# Mutating a minibinder against a TetR/AcrR family regulator

The target is a TetR/AcrR family transcriptional regulator from Peptostreptococcaceae.

Target sequence: MSKWINYIIEEGNRENKLTKKQENILVAAVELISEKGYEKVSTSEIAKRAGVAEGTIFRQYKTKKDLLDAIFIPSFMRFVKPKIIKEFIFSILDKDYSTLESLVEVIVRDRYEFAKDETPLFRIIIQEIISQDYIKEEIKEIFLVDAYPVFIKLTKRLKDKNEITDVDEITFFRIIITNILGFLIPRFVLFPDLQWNDEKEINMVIQNIIKSLT

Starting minibinder sequence: GELVIKIYEREKFTVILIENYDEEEGKLYLKGMIVIFKEPNGTYPVFVDPYGRVISFEEFKRIIASN

Structure prediction before any mutation:
Amino acid sequence: MSKWINYIIEEGNRENKLTKKQENILVAAVELISEKGYEKVSTSEIAKRAGVAEGTIFRQYKTKKDLLDAIFIPSFMRFVKPKIIKEFIFSILDKDYSTLESLVEVIVRDRYEFAKDETPLFRIIIQEIISQDYIKEEIKEIFLVDAYPVFIKLTKRLKDKNEITDVDEITFFRIIITNILGFLIPRFVLFPDLQWNDEKEINMVIQNIIKSLT
Amino acid sequence: GELVIKIYEREKFTVILIENYDEEEGKLYLKGMIVIFKEPNGTYPVFVDPYGRVISFEEFKRIIASN
């Protein structure tokens, strides 16, 4: 079970927000949405996977969106999102990297391991970003307030060391994120059953980013 | 448009978002951002334009003053 799903359950229990049936429903929903995509999952499938009668779900939640909005999204936004962001920002990004290559290798491999180890969560995150109906203001706050100041510092440090060209801070971020997602989305979301050579692709992502920024 | 100022305090920095309300579209647009870094050797501001570029204080003042 994902450490982030476990964290949501533990925080929900600490605040008396989740029953055992609601925990089972949450886990089942996340697993099924990751496997089949949001649109293909039914409340009947969630009930079966969770080991509850379908009528139990319908008494509380008339749609799968109502289910996700009532259980997963509040817990994810309240407990997991700040922790995922802080862990990545402060353990990976907020360090003094001496070379562009060392920074890029660490970022690319860290994000690859996240997508591999947390594939269900990664798939849901990608789906929510694309929808944009969902959390526009909260995504703006995460990017502009929590992540972007760290990218300003990273860019300045690397420019001062002559490791990157005179690139805009937003372009620096965009080049890194688009190259990473350009591999991770096909790898873990679109074509997970293709025979990937992950080490080869990781090295190519790293080299493409370095070439774009030097 | 009307300026909206939002202040976010964090452990290592404070972010000040300056947004402009466009009444025709009913939306807030980023007009500028100030990041005040809290370093062991002191604090210092960085000024950011609506396109995410780090700019001088003089250019920032011109952008904030414009319509």
């Amino acid at each position: 079970m994902s450490k982030w799903i476990n964290y949501i359950i533990e925080e929900g229990n600490r605040e008396n927000k989740l029953t055992k049936k609601q925990e089972n429903i949450l886990v089942a929903a996340v697993e099924l949405i990751s496997e089949k995509g949001y649109e293909k999952v039914s409340t009947s499938e969630i009930a079966k996977r969770a080991g509850v009668a379908e009528g139990t779900i319908f008494r509380q939640y008339k749609t799968k969106k109502d289910l996700l909005d009532a259980i997963f999204i509040p817990s994810f936004m309240r407990f997991v999102k700040p922790k995922i962001i802080k862990e990545f920002i402060f353990s990976i990004l907020d360090k003094d990297y001496s070379t562009l290559e060392s920074l890029v290798e660490v970022i690319v491999r860290d994000r690859y391991e996240f997508a591999k180890d947390e594939t269900p969560l990664f798939r849901i995150i990608i789906q929510e970003i694309i929808s944009q109906d969902y959390i526009k203001e909260e995504i703006k706050e995460i990017f502009l307030v929590d992540a972007y100041p760290v990218f300003i510092k990273l860019t300045k440090r690397l420019k001062d060391k002559n490791e990157i060209t005179d690139v805009d801070e937003i372009t620096f971020f965009r080049i890194i994120i688009t190259n990473i997602l350009g591999f991770l989305i096909p790898r873990f979301v679109l074509f997970p059953d293709l025979q990937w050579n992950d080490e080869k692709e990781i090295n190519m992502v790293i080299q493409n980013i370095i070439k774009s920024l030097t | 448009g009307e300026l909206v100022i939002k202040i976010y305090e964090r452990e290592k920095f404070t972010v000040i978002l300056i947004e402009n309300y466009d009444e025709e579209e009913g939306k807030l647009y980023l007009k500028g951002m100030i990041v005040i870094f809290k370093e062991p050797n002191g604090t210092y501001p960085v000024f950011v334009d609506p396109y995410g570029r780090v700019i001088s204080f003089e250019e920032f003042k011109r952008i904030i003053a414009s319509n």

All structures and binding effects described here come from computation rather than measurement.

## Trial 1: K6N

Binder K6, on the first strand, has no consistent contact with the target. Changing it to asparagine decreases predicted affinity, and the variant cannot be placed reliably on the target. The contacts do not explain this, though asparagine's poor fit to β-strands may contribute.

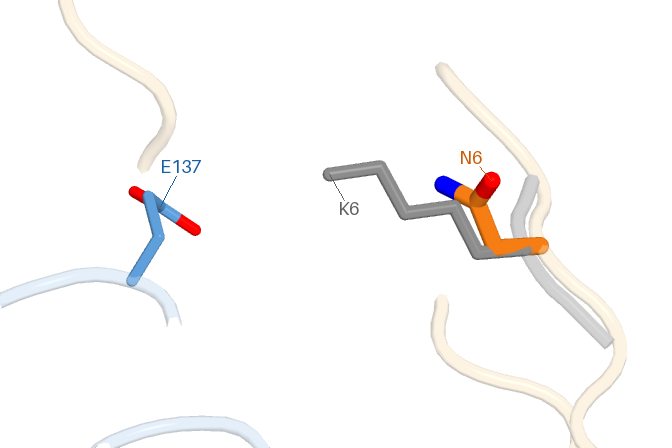
K6N near target E137, overlaid on the earlier design's pose, with the old side chain gray, the new one orange and target residues blue. These views use one predicted model apiece and draw its polar contacts as dashes; some don't hold up in repeat predictions, and the text doesn't count them.

## Trial 2: M33D

M33, on the binder's third strand, rests against target Y148. With aspartate there, the modelled interaction gets much weaker and no dependable binding position emerges. A short, charged side chain probably pays to shed its water without replacing methionine's nonpolar contact.

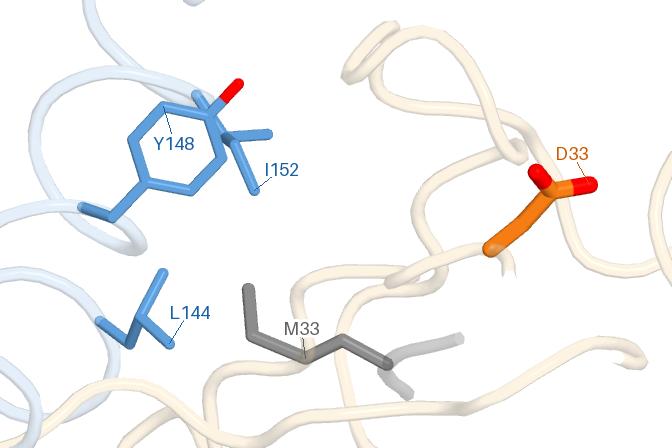
M33D beside target L144, Y148 and I152, overlaid on the earlier pose.

## Trial 3: F13V + V54R

Binder F13, on the second strand, covers target D146 and P149. Loop residue V54 touches target I152 and E169, and its backbone hydrogen-bonds to E169. Predicted affinity decreases with the pair, leaving the binder's placement uncertain. Losing the ring at 13 or bringing a charge against I152 could each be responsible.

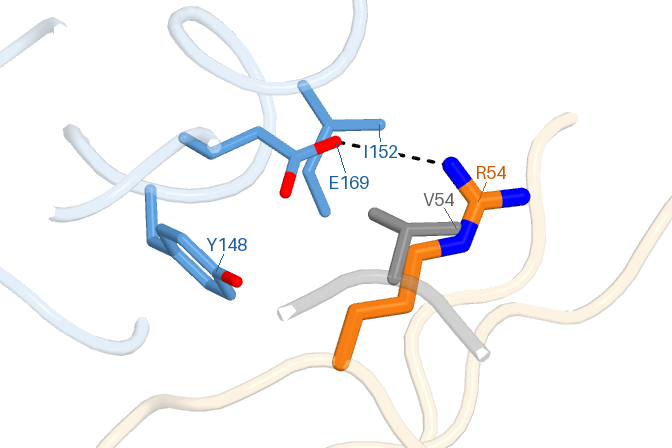
V54R with target Y148, I152 and E169.

## Trial 4: F37H + V54I

Binder F37, on the third strand, lies across target P149, I152 and K153, while V54 meets I152 and E169. The modelled interaction stays about as strong, so the starting design remains the best design so far. H37 keeps P149 and K153 but loses I152. I54 keeps both neighbors without the backbone hydrogen bond, which suggests that bond is dispensable.

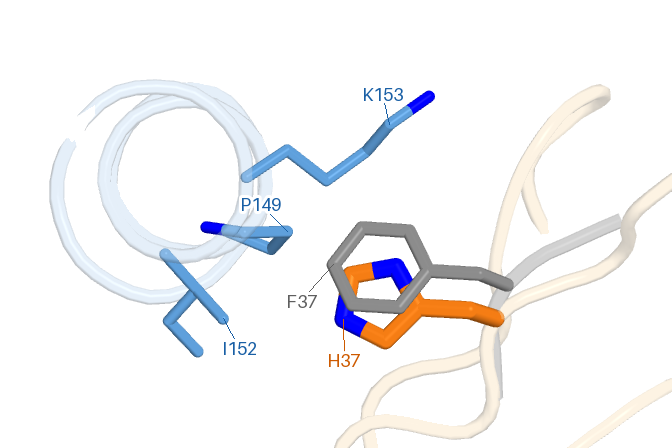
F37H with target P149, I152 and K153.

## Trial 5: F37M

Here methionine alone replaces the binder ring that spans target P149, I152 and K153. Predicted affinity is essentially unchanged, and the mutation is not kept. M37 reaches all three residues, so a flexible nonpolar chain can apparently stand in for the ring.

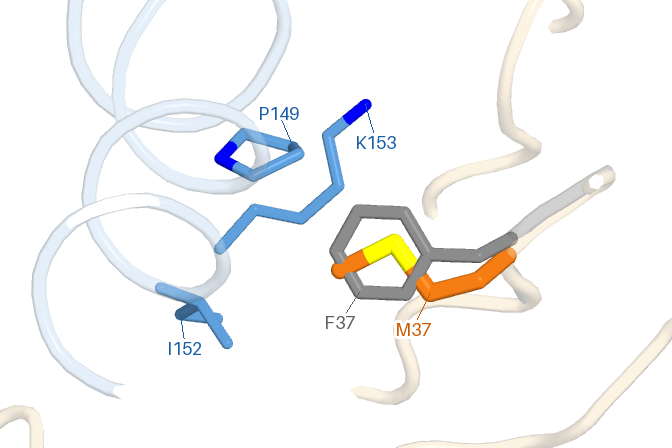
F37M with target P149, I152 and K153.

## Trial 6: R53M

Binder R53 sits in a loop and leans on target D168 without a salt bridge. Methionine makes little difference to predicted affinity and is not adopted. It touches D168 too, implying that the positive charge adds little. The backbone hydrogen bond from binder V54 again disappears at no evident cost.

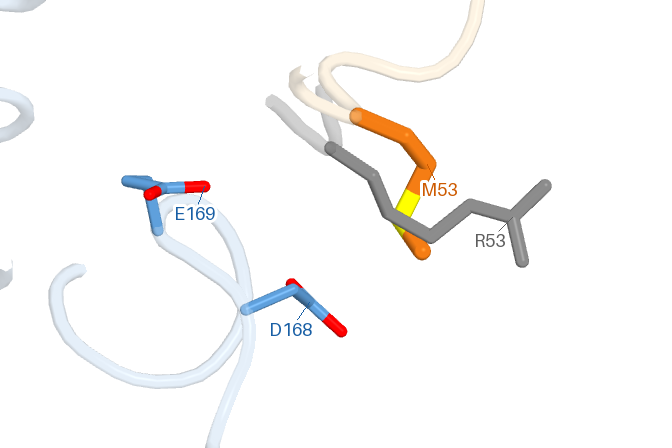
R53M with target D168 and E169.

## Trial 7: Y8M + F37V

Y8, on the binder's first strand, contacts target E141 and V145, and F37 covers P149, I152 and K153. Replacing both rings makes the modelled interaction weaker, with no trustworthy bound arrangement. Valine may be too short to span the patch that methionine reached, but its effect cannot be separated from that of Y8M.

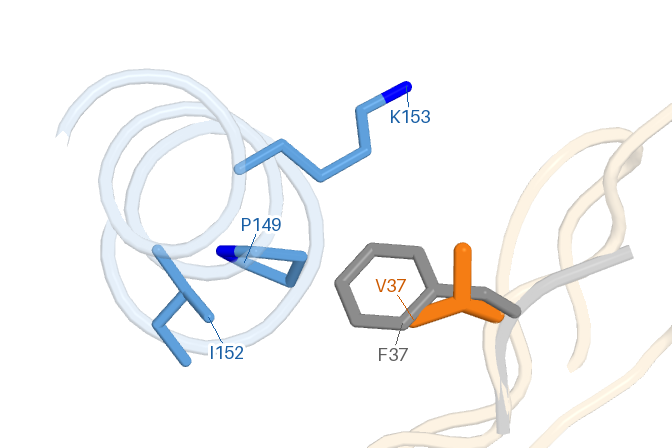
F37V with target P149, I152 and K153.

## Trial 8: F37L + E39V

Binder F37 and E39 both meet target K153, the first through packing and the second through a salt bridge. Predicted affinity decreases sharply, and the position of the binder becomes unclear. Since methionine is tolerated at 37, removing the acid is the likelier cause, although leucine's branched shape could also matter.

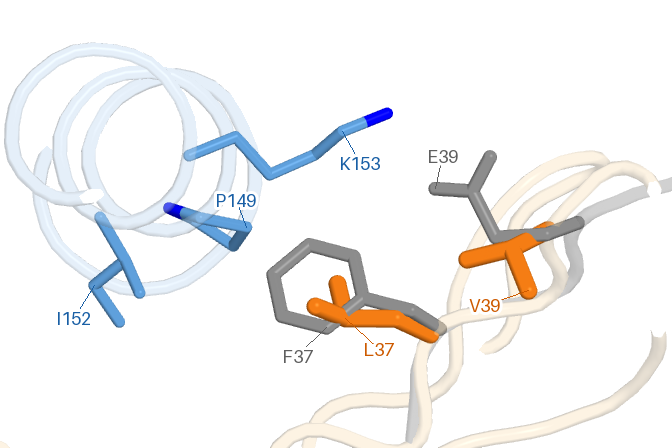
F37L + E39V with target P149, I152 and K153, overlaid on the earlier pose.

## Trial 9: L17W + V48M

L17, on the binder's second strand, sits against target L144, while V48, on the fourth, only grazes Y148 and I152. The modelled interaction gets weaker when both are enlarged, and no reliable complex results. Crowding at either site is a plausible cause.

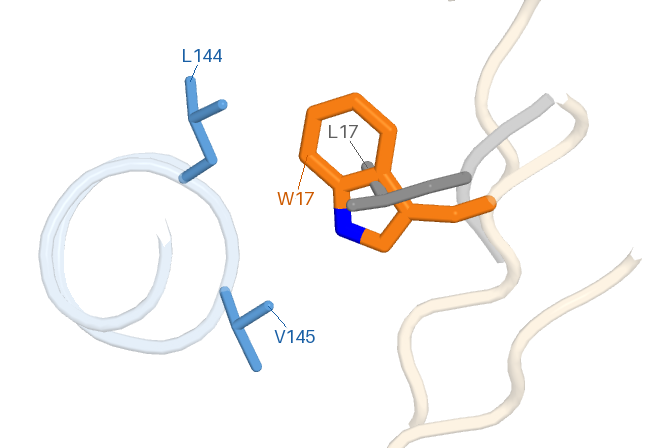
L17W with target L144 and V145.

## Trial 10: E39Y

This trial changes only binder E39, the salt-bridge partner of target K153. Tyrosine brings a large decrease in predicted affinity and leaves the binding mode unresolved. With no second mutation involved, the result points to a preference for glutamate here, perhaps for its negative charge.

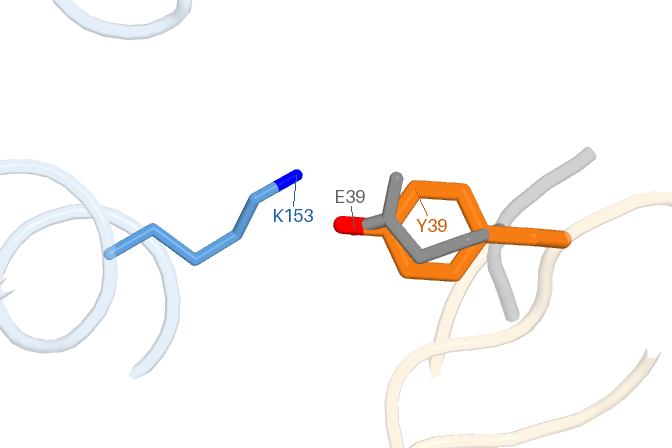
E39Y with target K153, overlaid on the earlier pose.

## Trial 11: F37I + E39D

Binder F37, over target P149, I152 and K153, becomes isoleucine, and E39, paired with K153, becomes aspartate. Predicted affinity decreases, and the variant has no well-defined placement. Aspartate retains the charge but is one carbon shorter, so reach may matter. Isoleucine could equally be a poor fit at 37.

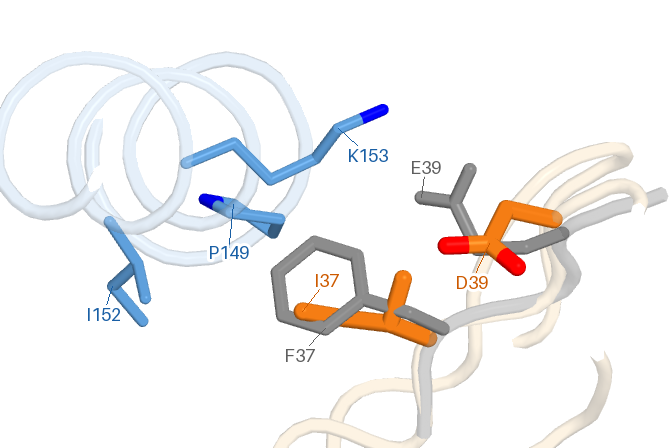
F37I + E39D with target P149, I152 and K153.

## Trial 12: V48A

Binder V48 makes only glancing contact with target Y148 and I152. Trimming it to alanine leaves the modelled interaction about the same, so the starting design still stands. A48 settles against Y148, suggesting that a small side chain is enough.

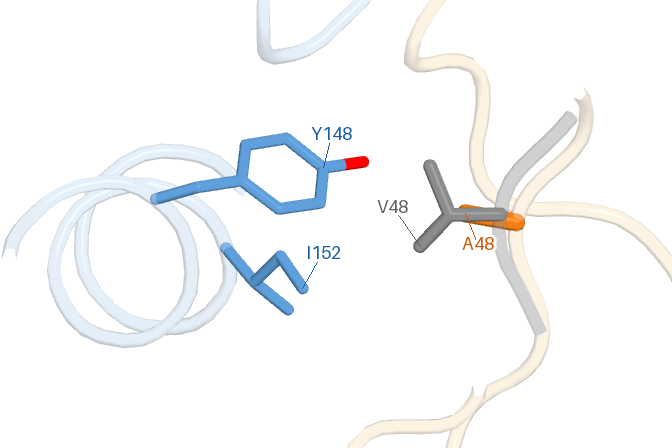
V48A with target Y148 and I152.

## Trial 13: F13H

Histidine replaces binder F13, which lies against target D146 and P149. Predicted affinity increases, making this the best design so far. H13 retains the P149 contact and hydrogen-bonds to the backbone of target V145, while binder R10 also comes to touch V145. Histidine probably suits this partly polar site because it offers both a flat ring and a hydrogen-bonding nitrogen.

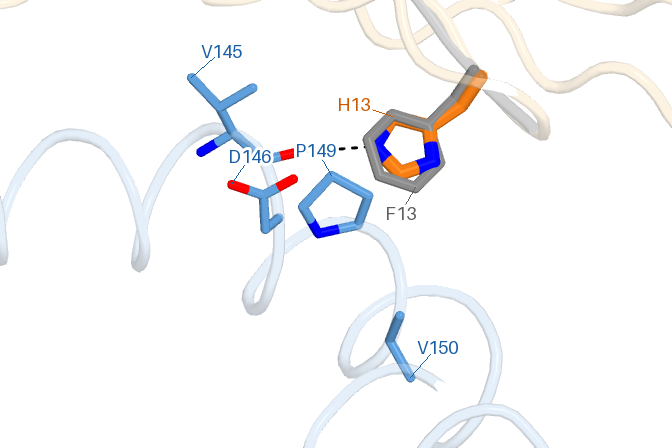
F13H with target V145, D146, P149 and V150.

## Trial 14: E39A + Y51Q

In the F13H design, binder E39 pairs with target K153, and loop residue Y51 just brushes target I170. The modelled interaction gets far weaker with these two mutations, and the bound arrangement is uncertain. This fits the other replacements of E39, though Y51Q may share the blame.

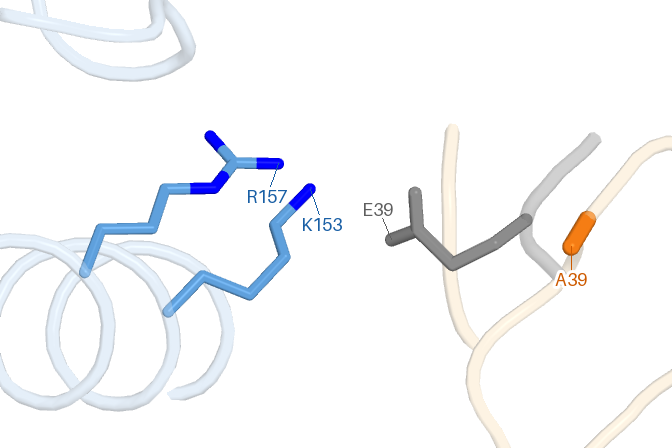
E39A with target K153 and R157, overlaid on the earlier pose.

## Trial 15: K12S

Binder K12, in the loop just before H13, forms a salt bridge with target D94. Serine increases predicted affinity and is carried forward with F13H. S12 gives up the bridge and only skims target F90, but binder H13 now rests against F90. The shorter side chain may let the ring settle there. The salt bridge from binder E39 to target K153 also disappears, so that bridge alone may not explain why glutamate is preferred.

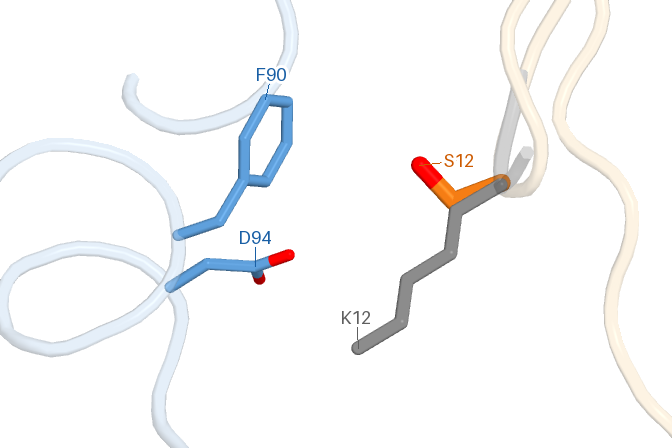
K12S with target F90 and D94.

## Trial 16: E19W + F37Y

Binder E19, on the second strand, forms a salt bridge with target K140, and F37 contacts P149, I152 and K153. Together the mutations make the modelled interaction stronger, and both join the best design so far.

W19 trades the salt bridge for contact with target L144. Y37 loses I152, keeps P149 and K153, and hydrogen-bonds to the P149 backbone. Binder M33 also gains contact with P149. Added nonpolar burial and the new hydrogen bond could both help, but neither mutation is tested alone.

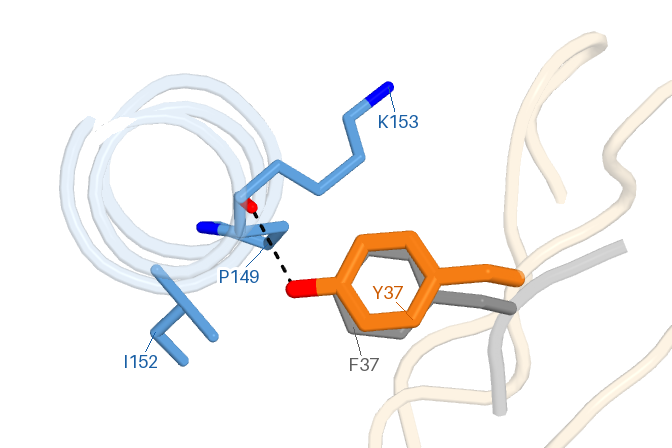
F37Y with target P149, I152 and K153.

## Trial 17: Y8F + R10K

On the binder's first strand, Y8 touches target E141 and V145, while R10 touches V145 and forms a salt bridge with D146. Predicted affinity decreases, so both mutations are dropped. F8 and K10 keep the same partners, and the contacts therefore offer no explanation.

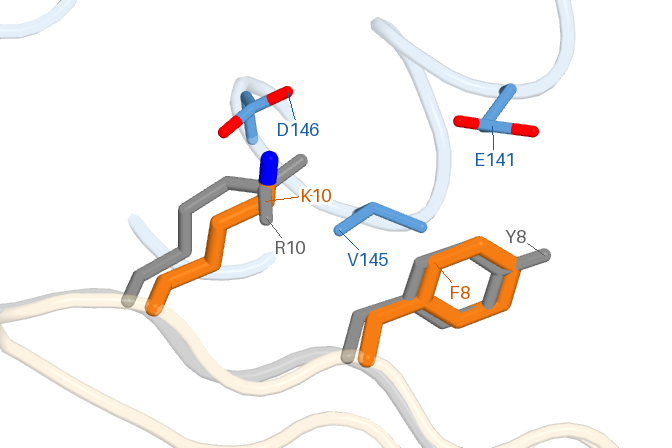
Y8F + R10K with target E141, V145 and D146.

## The final design

The best design overall carries K12S + F13H + E19W + F37Y. Its predicted affinity is much higher than that of the starting design, and its interface is modelled with confidence, including the salt bridge from binder E39 to target K153.

Final sequence: GELVIKIYERESHTVILIWNYDEEEGKLYLKGMIVIYKEPNGTYPVFVDPYGRVISFEEFKRIIASN

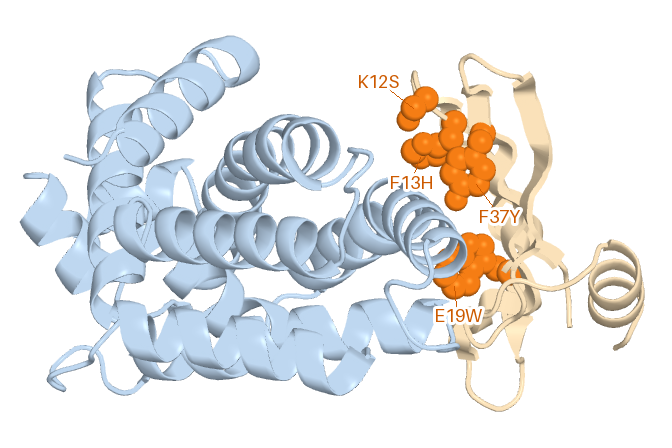
The final complex, with the target pale blue, the binder pale orange and the mutated side chains as orange spheres.

## What this target wants from a binder

The predictions favor a β-sheet that covers the target's helical surface around L144, V145 and P149 with nonpolar side chains. Binder Y8 and V15 meet V145, L17 and W19 meet L144, and M33 and V35 meet P149. Binder loop residues 52 to 54 add contacts with target Y148, I152, D168 and E169.

Rings that can also hydrogen-bond to the target backbone are favored at binder position 13 (histidine) and possibly 37 (tyrosine), where phenylalanine and methionine also serve. Serine is preferred to lysine at 12. The predictions support keeping binder E39 opposite target K153 and R10 opposite D146, whereas the salt bridges from positions 12 and 19 appear expendable.

The clearest changes to avoid are aspartate at binder position 33, asparagine at 6 and replacement of E39. Evidence against valine at 13, arginine at 54, branched aliphatic residues at 37, extra bulk at 17 or 48, and changes at 8 or 10 is less certain, because it comes only from paired mutations.